Antibody Fv design against an HPt domain-containing protein

Target, an HPt domain-containing protein from Rhodobacterales: MIDWTRIRELRDEIGQDDFQEIVDLFLFEVEDTIAELDAVSGNACLLEQKLHFLKGSALNLGFEALSRHCRAGERAAAKGNPEDVDFAQLKDIFMRSRAAFFREVKTQLAA

Starting Fv, with each chain numbered sequentially: VH: QVQLVQSGAEVKKPGSSVKVSCKASGGNLSRSFFHWVRQAPGQGLEWIGRILFLSLRTNYNQKFKGRATITADKSTSTAYMELSSLRSEDTAVYYCARFTVTPLDLDTYWGQGTLVTVSS VL: QIQLTQSPSSLSASVGDRVTITCSASSSISRVYWYQQKPGKAPKAWIYYTSNLESGVPSRFSGSGSGTDYTLTISSLQPEDFATYYCQQSSDGRWTFGGGTKVEIK

The two are predicted to dock like this:
């Protein structure tokens, strides 16, 4: 679900002082974009763009499960099958990934 | 593509200050760090400090703490570095470098450099 | 504070030679970046995350390493490769540079 090696690399780049602020920005952007998906569901091109953004943000956070599902949705929209994208599933995966992240972050980043 | 344009060369007297600007174009700046690096003639690269555009929080190399001040203006997409109490050993080319945290693209872009000459 | 030591500080080589530059860290790090700098020009991002070539970097360049020891290799040196190469690392958001390796024509 979460790639903690990726998250440790991000913390090293950003520094401990700025890490939480960058993570909070990513979480806000992901949640905001997921909330917008239903409004763009009839536009395969715009849906593809939104899913591409979510894939990149999820990858940056180490949210592997979310990134994989966003990539699958992006591909489906690109092939002209936007109806194959399950927005409720994406939201559920995000909320579970976020919960796992906050539950584990202190233990995983203890060093 | 991302471009960084720095202010022009400056000649300064010892004891004065210099403020170098670095204007960014292209891309989303909120995840961007602006690093300042200098290079004295014939020497290697020396990190001065950085600013995160999102928060305006700064970090400095201890060598420059108390003399360097890094700021940014979000409305003009411009970062600044001010170095005070200049000495002849501060003669260098001063670079800004933009580091943006993205998952698919490691973007480190350098400005053209600003020569600062400190002489009496 | 992490120190990066590059070796050699300079080298002379002929076109077609294999060139290896090393970057040694004073303590274990997770990755390095490499920059190419030509005289009178700003440094240019060359290799990121130890082994990934920046866009437009020729495939004769490669990077490797882990822990304290990292390398940049040019498999067959070309005239445009004569430059100074710097390694760099980030720890807690702070940048450290190696001293540079100047690659000169023989």
């Amino acid at each position: 679900m979460i790639d903690w090696t990726r998250i440790r690399e991000l913390r090293d780049e950003i520094g401990q002082d700025d890490f939480q602020e960058i993570v909070d920005l990513f979480l806000f952007e992901v949640e905001d974009t997921i909330a917008e998906l239903d409004a763009v569901s009839g536009n395969a091109c715009l849906l593809e763009q939104k899913l591409h953004f979510l894939k990149g943000s999820a990858l940056n956070l180490g949210f592997e499960a979310l990134s994989r599902h966003c990539r699958a949705g992006e591909r489906a929209a690109a092939k002209g099958n936007p109806e194959d994208v399950d927005f409720a599933q994406l939201k559920d995966i995000f909320m579970r990934s976020r919960a796992a992240f906050f539950r584990e972050v202190k233990t995983q980043l203890a060093a | 593509q991302v471009q960084l344009v720095q202010s022009g060369a400056e000649v300064k007297k010892p004891g004065s200050s210099v403020k170098v600007s670095c204007k960014a174009s292209g891309g989303n700046l909120s995840r961007s760090f602006f690093h300042w690096v200098r290079q004295a003639p014939g020497q290697g690269l020396e990190w001065i400090g950085r600013i995160l555009f999102l928060s305006l929080r700064t970090n400095y190399n201890q060598k420059f703490k108390g003399r360097a001040t890094i700021t940014a203006d979000k409305s003009t997409s411009t970062a600044y570095m001010e170095l005070s109490s200049l000495r002849s050993e501060d003669t260098a080319v001063y670079y800004c470098a933009r580091f943006t945290v993205t998952p698919l693209d490691l973007d480190t872009y350098w400005g053209q450099g600003t020569l600062v000459t400190v002489s009496s | 504070q992490i120190q990066l030591t590059q070796s050699p500080s300079s080298l002379s080589a002929s076109v077609g030679d294999r060139v290896t530059i090393t970057c040694s860290a004073s303590s274990s790090i997770s990755r390095v970046y490499w920059y190419q700098q030509k005289p009178g020009k700003a440094p240019k991002a060359w290799i990121y995350y130890t082994s990934n070539l920046e866009s437009g970097v020729p495939s004769r360049f490669s990077g490797s390493g882990s822990g304290t020891d990292y390398t940049l290799t040019i498999s067959s040196l070309q005239p445009e490769d004569f430059a100074t190469y710097y390694c760099q690392q980030s720890s807690d958001g702070r940048w450290t540079f190696g001293g540079g390796t100047k690659v000169e024509i023989k």

All structures and outcomes here are predicted, and none comes from measurement.

1. Are heavy-chain Phe99→Lys and light-chain Ser90→Lys and Gly93→Lys favourable for predicted binding? Result: No, unfavourable. Originally, Phe99 and Ser90 rest against target Glu13, and Gly93 forms a backbone hydrogen bond with target Asp12. The variant cannot be placed reliably, so its contacts are unknown. Three long lysines may crowd this patch despite complementing its charge.

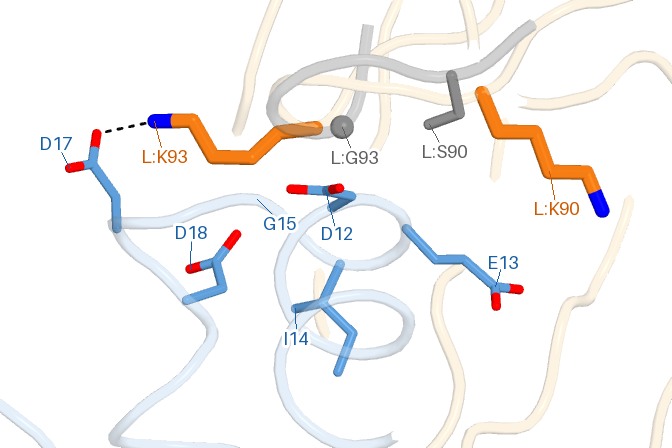
Light-chain Gly93→Lys and Ser90→Lys near target Asp12 and Glu13, with old side chains gray, new ones orange and target residues blue. Each close-up shows one of several predicted models, with close polar atoms joined by dashes; the text follows the consensus of the predictions, so the two can differ.

2. Do heavy-chain Leu52→Phe and Pro103→Arg and light-chain Arg31→Asp undermine the baseline's predicted binding? Result: No, the variant keeps pace, but is not adopted. Phe52 retains leucine's contacts, while position 103 shifts from target Gly56 to Leu59 and Asn60. Asp31 trades salt bridges for likely repulsion from target Glu9 and Glu13, which new packing elsewhere may offset.

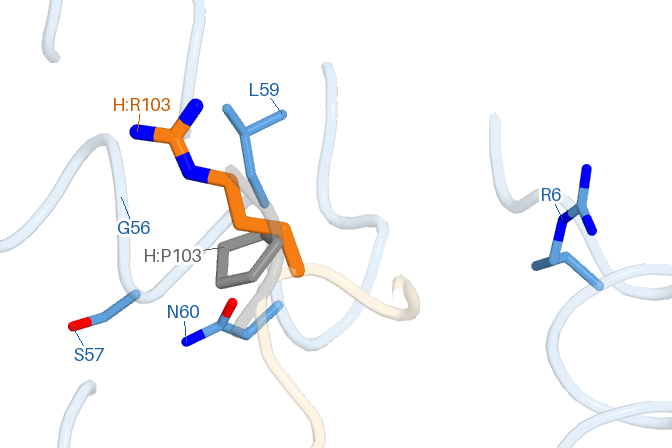
Heavy-chain Pro103→Arg near target Gly56, Leu59 and Asn60.

3. Consider heavy-chain Arg31→His, Leu54→Ile and Thr102→Asp. Do they raise, lower or preserve predicted binding? Result: They raise it, and join the baseline. His31 stays against target Leu25 and Phe26, replacing a salt bridge to target Glu29 with a hydrogen bond. Ile54 sits more loosely than leucine, while heavy-chain Leu52 and Ser55 gain contact with target Glu21. Position 102 still only grazes target Asn60. No single change clearly explains the gain.

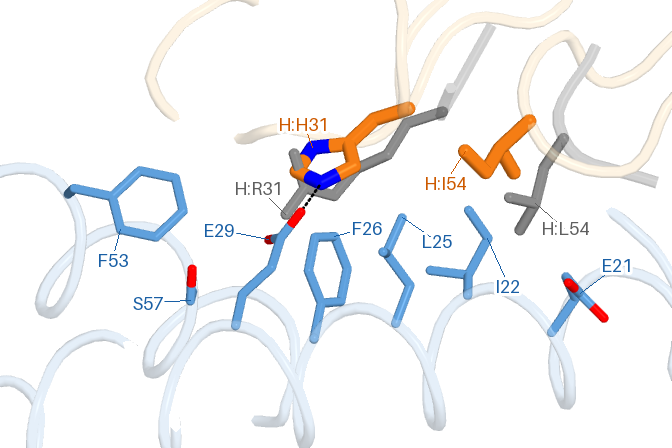
Heavy-chain Arg31→His and Leu54→Ile near target Glu21, Leu25, Phe26 and Glu29.

4. What is the net effect of heavy-chain Phe99→Arg and Asp102→Ser with light-chain Asp92→Leu? Result: A net loss in predicted binding. Arg99 gains a salt bridge to target Glu13, and Leu92 keeps the backbone bond to target Asp12. However, Ser102 makes no lasting contact, and heavy-chain Val101 loses its packing against target Leu10. The new charge pair may not repay the disturbed packing.

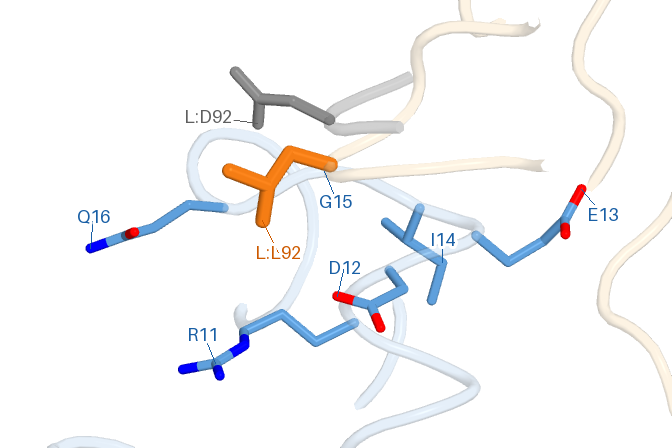
Light-chain Asp92→Leu near target Asp12 and Gln16.

5. Would heavy-chain Ser30→Lys, Val101→Leu and Leu106→His favour modelled binding? Result: Yes, and all three are carried forward. Where serine only brushes the target, Lys30 lies along target Leu25 and forms a salt bridge with Glu29, using both its hydrocarbon stem and its charged tip. Leu101 adds contacts with target Ile14, Ile22 and Asn60, while position 106 still has no stable partner. Their separate contributions cannot be read from this round.

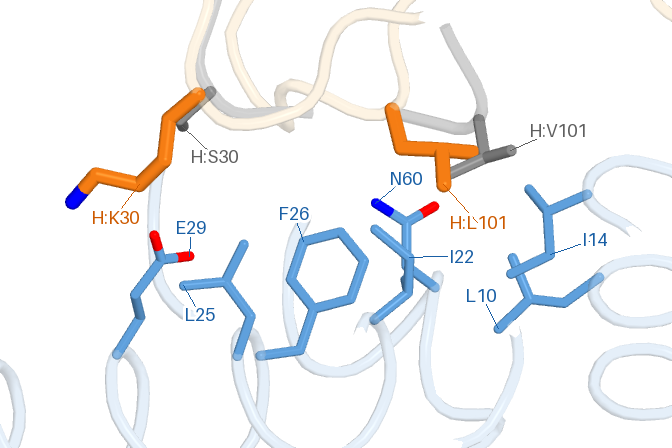
Heavy-chain Val101→Leu and Ser30→Lys near target Ile14, Ile22, Leu25 and Glu29.

6. Do heavy-chain Leu52→Ser, Ser55→Arg and Arg57→Asn undermine what the baseline does well? Result: No, predicted binding keeps pace, and the baseline stays. Ser52 gives up packing against target Asp18 and Ile22, and Asn57 exchanges a salt bridge to target Asp18 for a hydrogen bond. Arg55 may compensate by pairing with target Asp18 and Glu21.

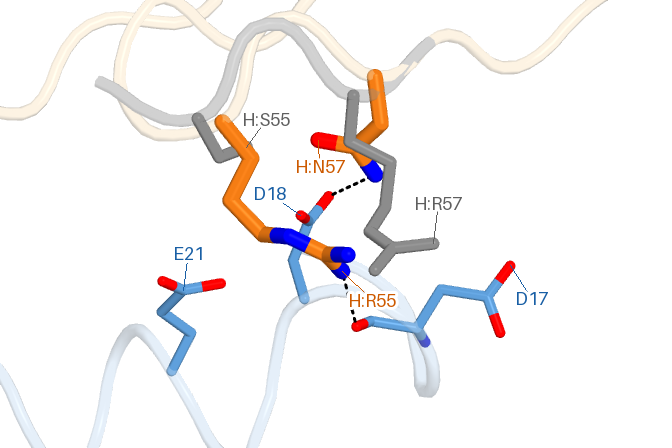
Heavy-chain Ser55→Arg and Arg57→Asn near target Asp17, Asp18 and Glu21.

7. Consider heavy-chain Leu52→Ala alone. Does it raise, lower or preserve predicted binding? Result: It preserves it, and the baseline keeps leucine. Alanine no longer reaches target Ile22 and only skims Asp18, but heavy-chain Ser55 gains a hydrogen bond to that aspartate. Leucine's bulk therefore seems dispensable here.

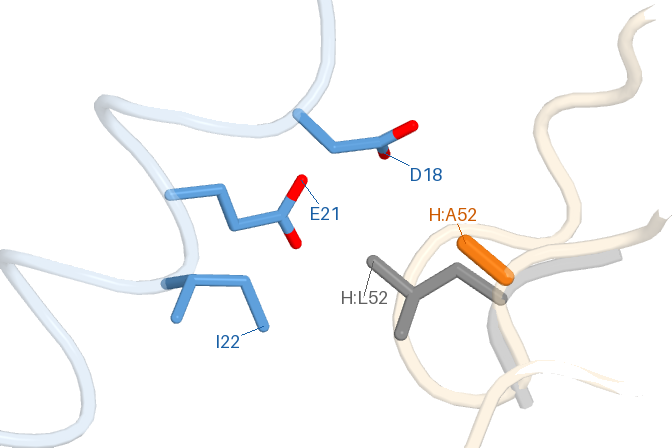
Heavy-chain Leu52→Ala near target Asp18, Glu21 and Ile22.

8. What is the net effect of heavy-chain Leu52→Ala, Leu101→Phe and Asp107→Gly? Result: A net loss in computed binding. Phe101 exchanges contact with target Ile22 for Glu13, and position 107 has no lasting contact either way. Since Ala52 is neutral alone, the likely causes are an oversized ring at 101, a more flexible loop with Gly107, or both.

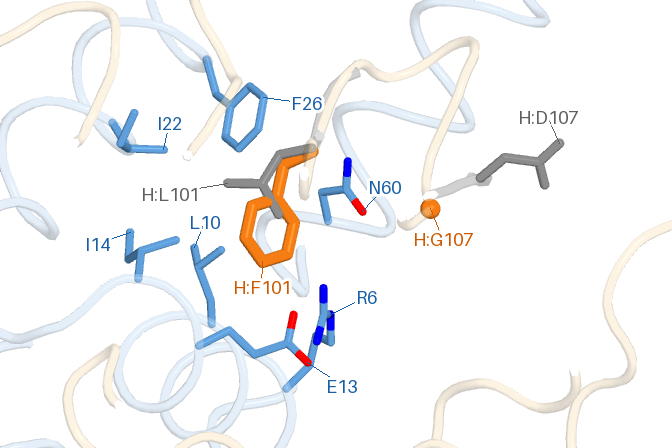
Heavy-chain Leu101→Phe and Asp107→Gly, with target Leu10, Glu13, Ile14 and Phe26.

9. Are heavy-chain Ile54→Pro and light-chain Ser91→Leu and Asp92→Ser favourable for predicted binding? Result: No, strongly unfavourable. Leu91 gains packing against target Asp12, but Pro54 largely withdraws from target Leu25, and Ser92 drops the hydrogen bond to the backbone of target Gln16. Heavy-chain Leu101 also loses its backbone bond to target Asn60. Such scattered losses suggest a shifted fit, perhaps because proline distorts its loop.

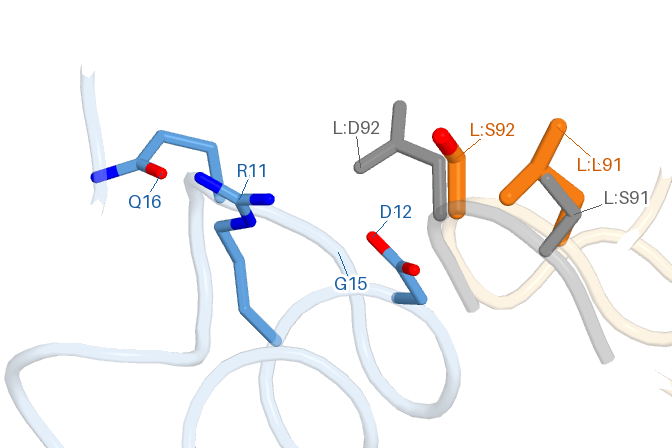
Light-chain Asp92→Ser and Ser91→Leu near target Asp12 and Gln16.

10. Do heavy-chain His31→Lys and Leu52→Lys and light-chain Gly93→Arg undermine the baseline's modelled binding? Result: Yes, they undermine it. Lys31 gains a salt bridge to target Glu29 as heavy-chain Lys30 loses its own, suggesting competition for one partner. Lys52 keeps leucine's contacts. Arg93 moves the backbone bond from target Asp12 to Glu13, possibly reseating the loop.

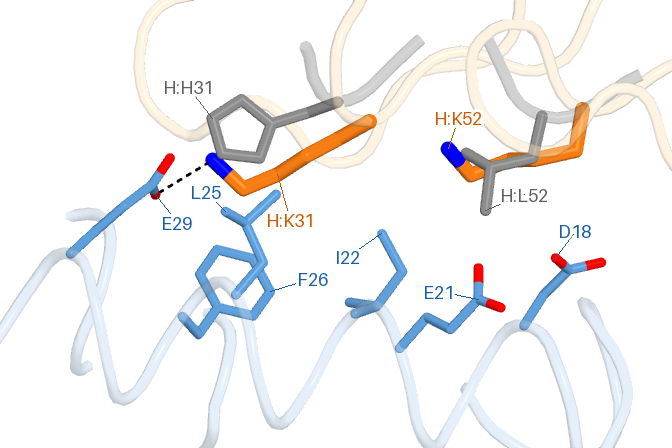
Heavy-chain His31→Lys and Leu52→Lys near target Asp18, Ile22 and Glu29.

11. Consider heavy-chain Ile54→Leu with light-chain Ser30→Phe and Tyr33→Lys. Does predicted binding rise, fall or hold? Result: It falls. Leu54 still meets target Leu25, and Phe30 extends contact from target Glu9 to Arg8 and Asp12. Lys33, however, loses tyrosine's packing and hydrogen bond with target Glu13, which may outweigh that added surface.

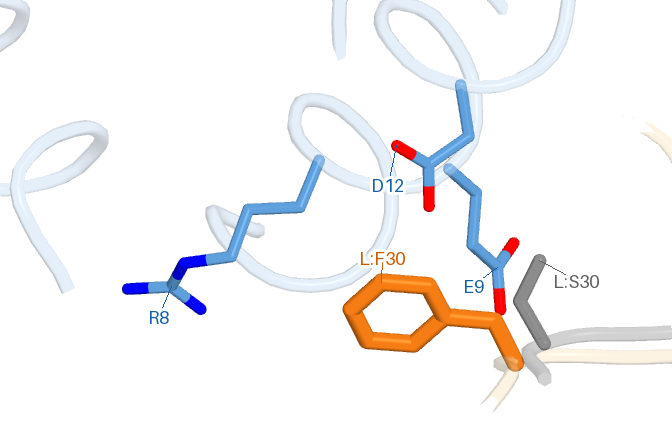
Light-chain Ser30→Phe near target Arg8, Glu9 and Asp12.

12. What is the net effect of heavy-chain Lys30→Leu, His31→Arg and Leu101→Val? Result: A net loss in predicted binding. Val101 keeps all of leucine's partners. Arg31 takes over the salt bridge to target Glu29, but neither it nor Leu30 sits firmly against target Leu25. Heavy-chain Pro103 also leaves target Phe26 and Phe53, so lost hydrophobic packing is a plausible cause.

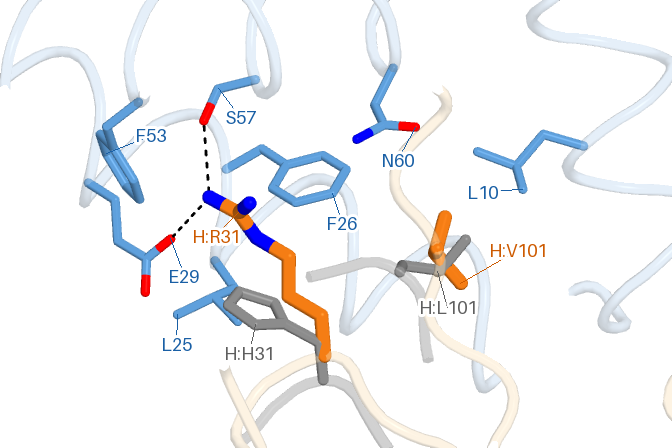
Heavy-chain Leu101→Val and His31→Arg near target Leu10, Leu25, Phe26 and Glu29.

13. Would heavy-chain Ile54→Asn and light-chain Arg31→Tyr and Asp92→Asn favour computed binding? Result: No, they are unfavourable. Asn92 preserves both of aspartate's hydrogen bonds, which points suspicion at the other changes. Polar Asn54 scarcely reaches target Leu25, and neutral Tyr31 lies against target Glu9 and Glu13 without replacing arginine's salt bridges.

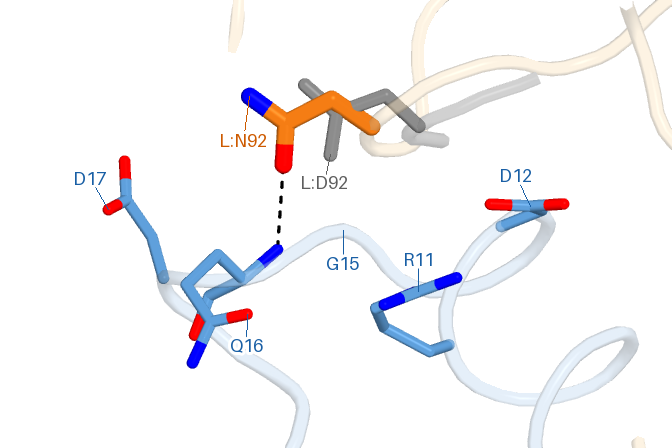
Light-chain Asp92→Asn near target Asp12 and Gln16.

14. Do heavy-chain Asn28→Ser, Leu52→Ala and Thr58→Ala undermine the baseline's predicted binding? Result: No, they build on it and are all kept. Ala52 again sheds packing, while heavy-chain Ser55 and Arg57 gain hydrogen bonds to target Asp18 and the Asp17 backbone, respectively. Ala52 is neutral alone, so position 28 or 58 probably contributes. Neither steadily engages the target before or after, leaving the gain largely unexplained.

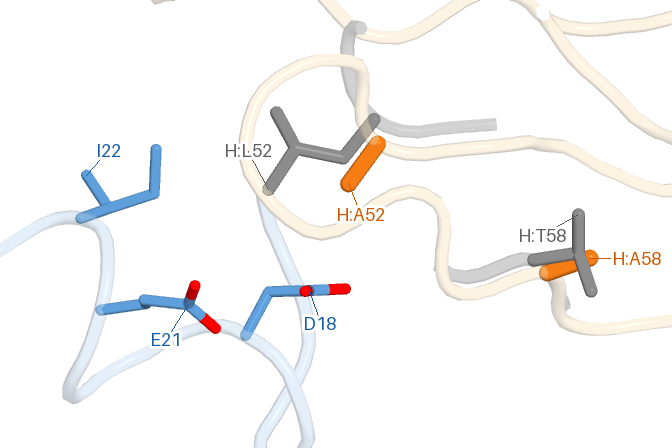
Heavy-chain Leu52→Ala and Thr58→Ala, with target Asp18, Glu21 and Ile22.

15. Consider heavy-chain Leu101→Val alone. Does it raise, lower or preserve predicted binding? Result: It raises it, and valine returns to the baseline. Both residues nestle against target Leu10, Ile14 and Phe26 and bond through their backbone to target Asn60, so the contacts do not explain the difference. Compact, β-branched valine may fit with less strain. This suggests that the accompanying changes drive the outcomes of rounds 5 and 12.

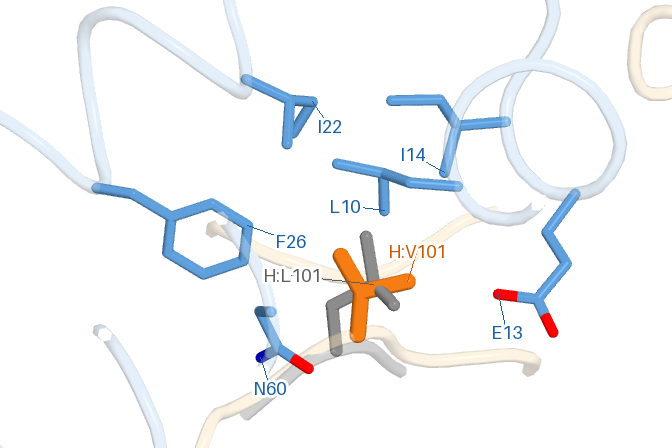
Heavy-chain Leu101→Val near target Leu10, Ile14, Phe26 and Asn60.

16. What is the net effect of heavy-chain Val101→Arg with light-chain Tyr33→His and Gly93→Tyr? Result: A net loss in modelled binding. Arg101 forms a salt bridge with target Glu13 but leaves Ile14. His33 loses the hydrogen bond to target Glu13, while Tyr93 keeps its backbone bond and adds contact with target Gly15. Placing a charge beside the hydrophobic patch may cost more than the new contacts return.

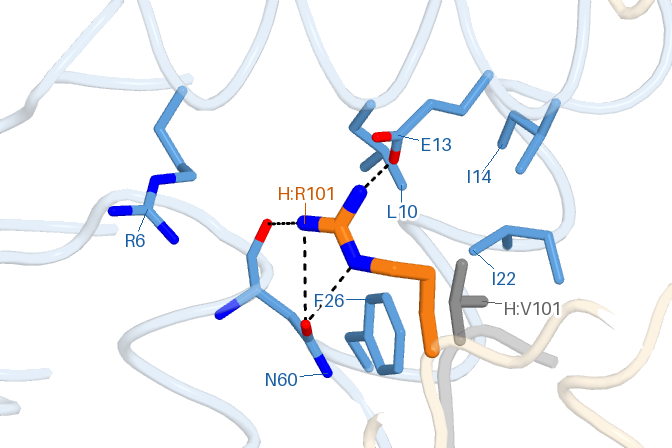
Heavy-chain Val101→Arg near target Leu10, Glu13, Ile14 and Phe26.

17. Are heavy-chain His31→Arg and Asp102→Tyr and light-chain Tyr33→Lys favourable for predicted binding? Result: Neither favourable nor harmful, so the baseline stays. Arg31 and Lys33 replace hydrogen bonds with salt bridges to target Glu29 and Glu13, respectively. Tyr102 reaches much further than aspartate, meeting target Phe26, Glu29, Phe53, Ser57 and Leu61. Heavy-chain Val101 and Pro103 both lose target Phe26, however, which may cancel those gains.

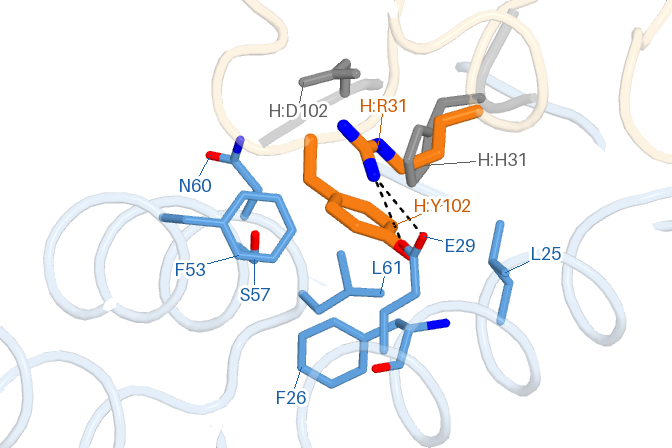
Heavy-chain Asp102→Tyr and His31→Arg near target Phe26, Glu29 and Phe53.

The best design comes from round 15 and is predicted to bind far better than the start, with a confidently modelled interface. It carries heavy-chain Asn28→Ser, Ser30→Lys, Arg31→His, Leu52→Ala, Leu54→Ile, Thr58→Ala, Thr102→Asp and Leu106→His.

Final sequence: VH: QVQLVQSGAEVKKPGSSVKVSCKASGGSLKHSFFHWVRQAPGQGLEWIGRIAFISLRANYNQKFKGRATITADKSTSTAYMELSSLRSEDTAVYYCARFTVDPLDHDTYWGQGTLVTVSS VL: QIQLTQSPSSLSASVGDRVTITCSASSSISRVYWYQQKPGKAPKAWIYYTSNLESGVPSRFSGSGSGTDYTLTISSLQPEDFATYYCQQSSDGRWTFGGGTKVEIK

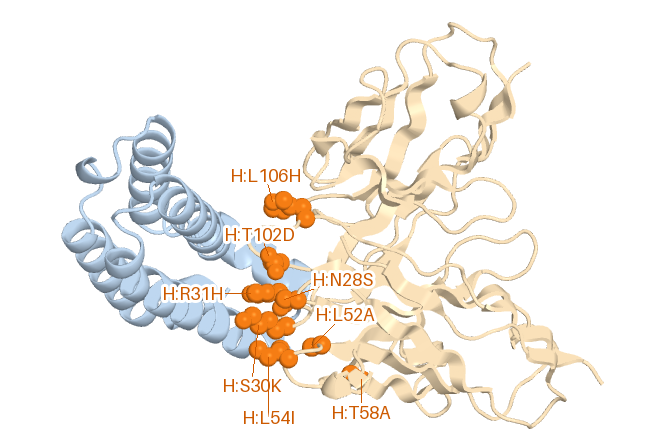
The final complex, with the target pale blue, the binder pale orange and side chains that differ from the start as orange spheres.

Against the target's hydrophobic surface, the predictions favour compact nonpolar side chains: heavy-chain Val101 on target Leu10, Ile14 and Phe26, heavy-chain Pro103 on target Phe26 and Phe53, and heavy-chain Ile54 on target Leu25. Valine over leucine at 101 is the only improvement traced to a single change. Heavy-chain position 52 can be small.

Around the acidic residues, they favour well-placed positive charges and hydrogen bond donors. Heavy-chain Lys30 and His31 serve target Glu29, heavy-chain Arg50, Ser55 and Arg57 surround target Asp18, and light-chain Arg31 and Tyr33 hold target Glu13. Light-chain Asp92 and Gly93 pair with the backbone of target Asp12.

On the weaker evidence of combined changes, the predictions argue against positive charge at heavy-chain 99, phenylalanine or arginine at heavy-chain 101, proline or asparagine at heavy-chain 54, and bulk at light-chain 93. Extra salt bridges seem to offer little when they displace existing packing.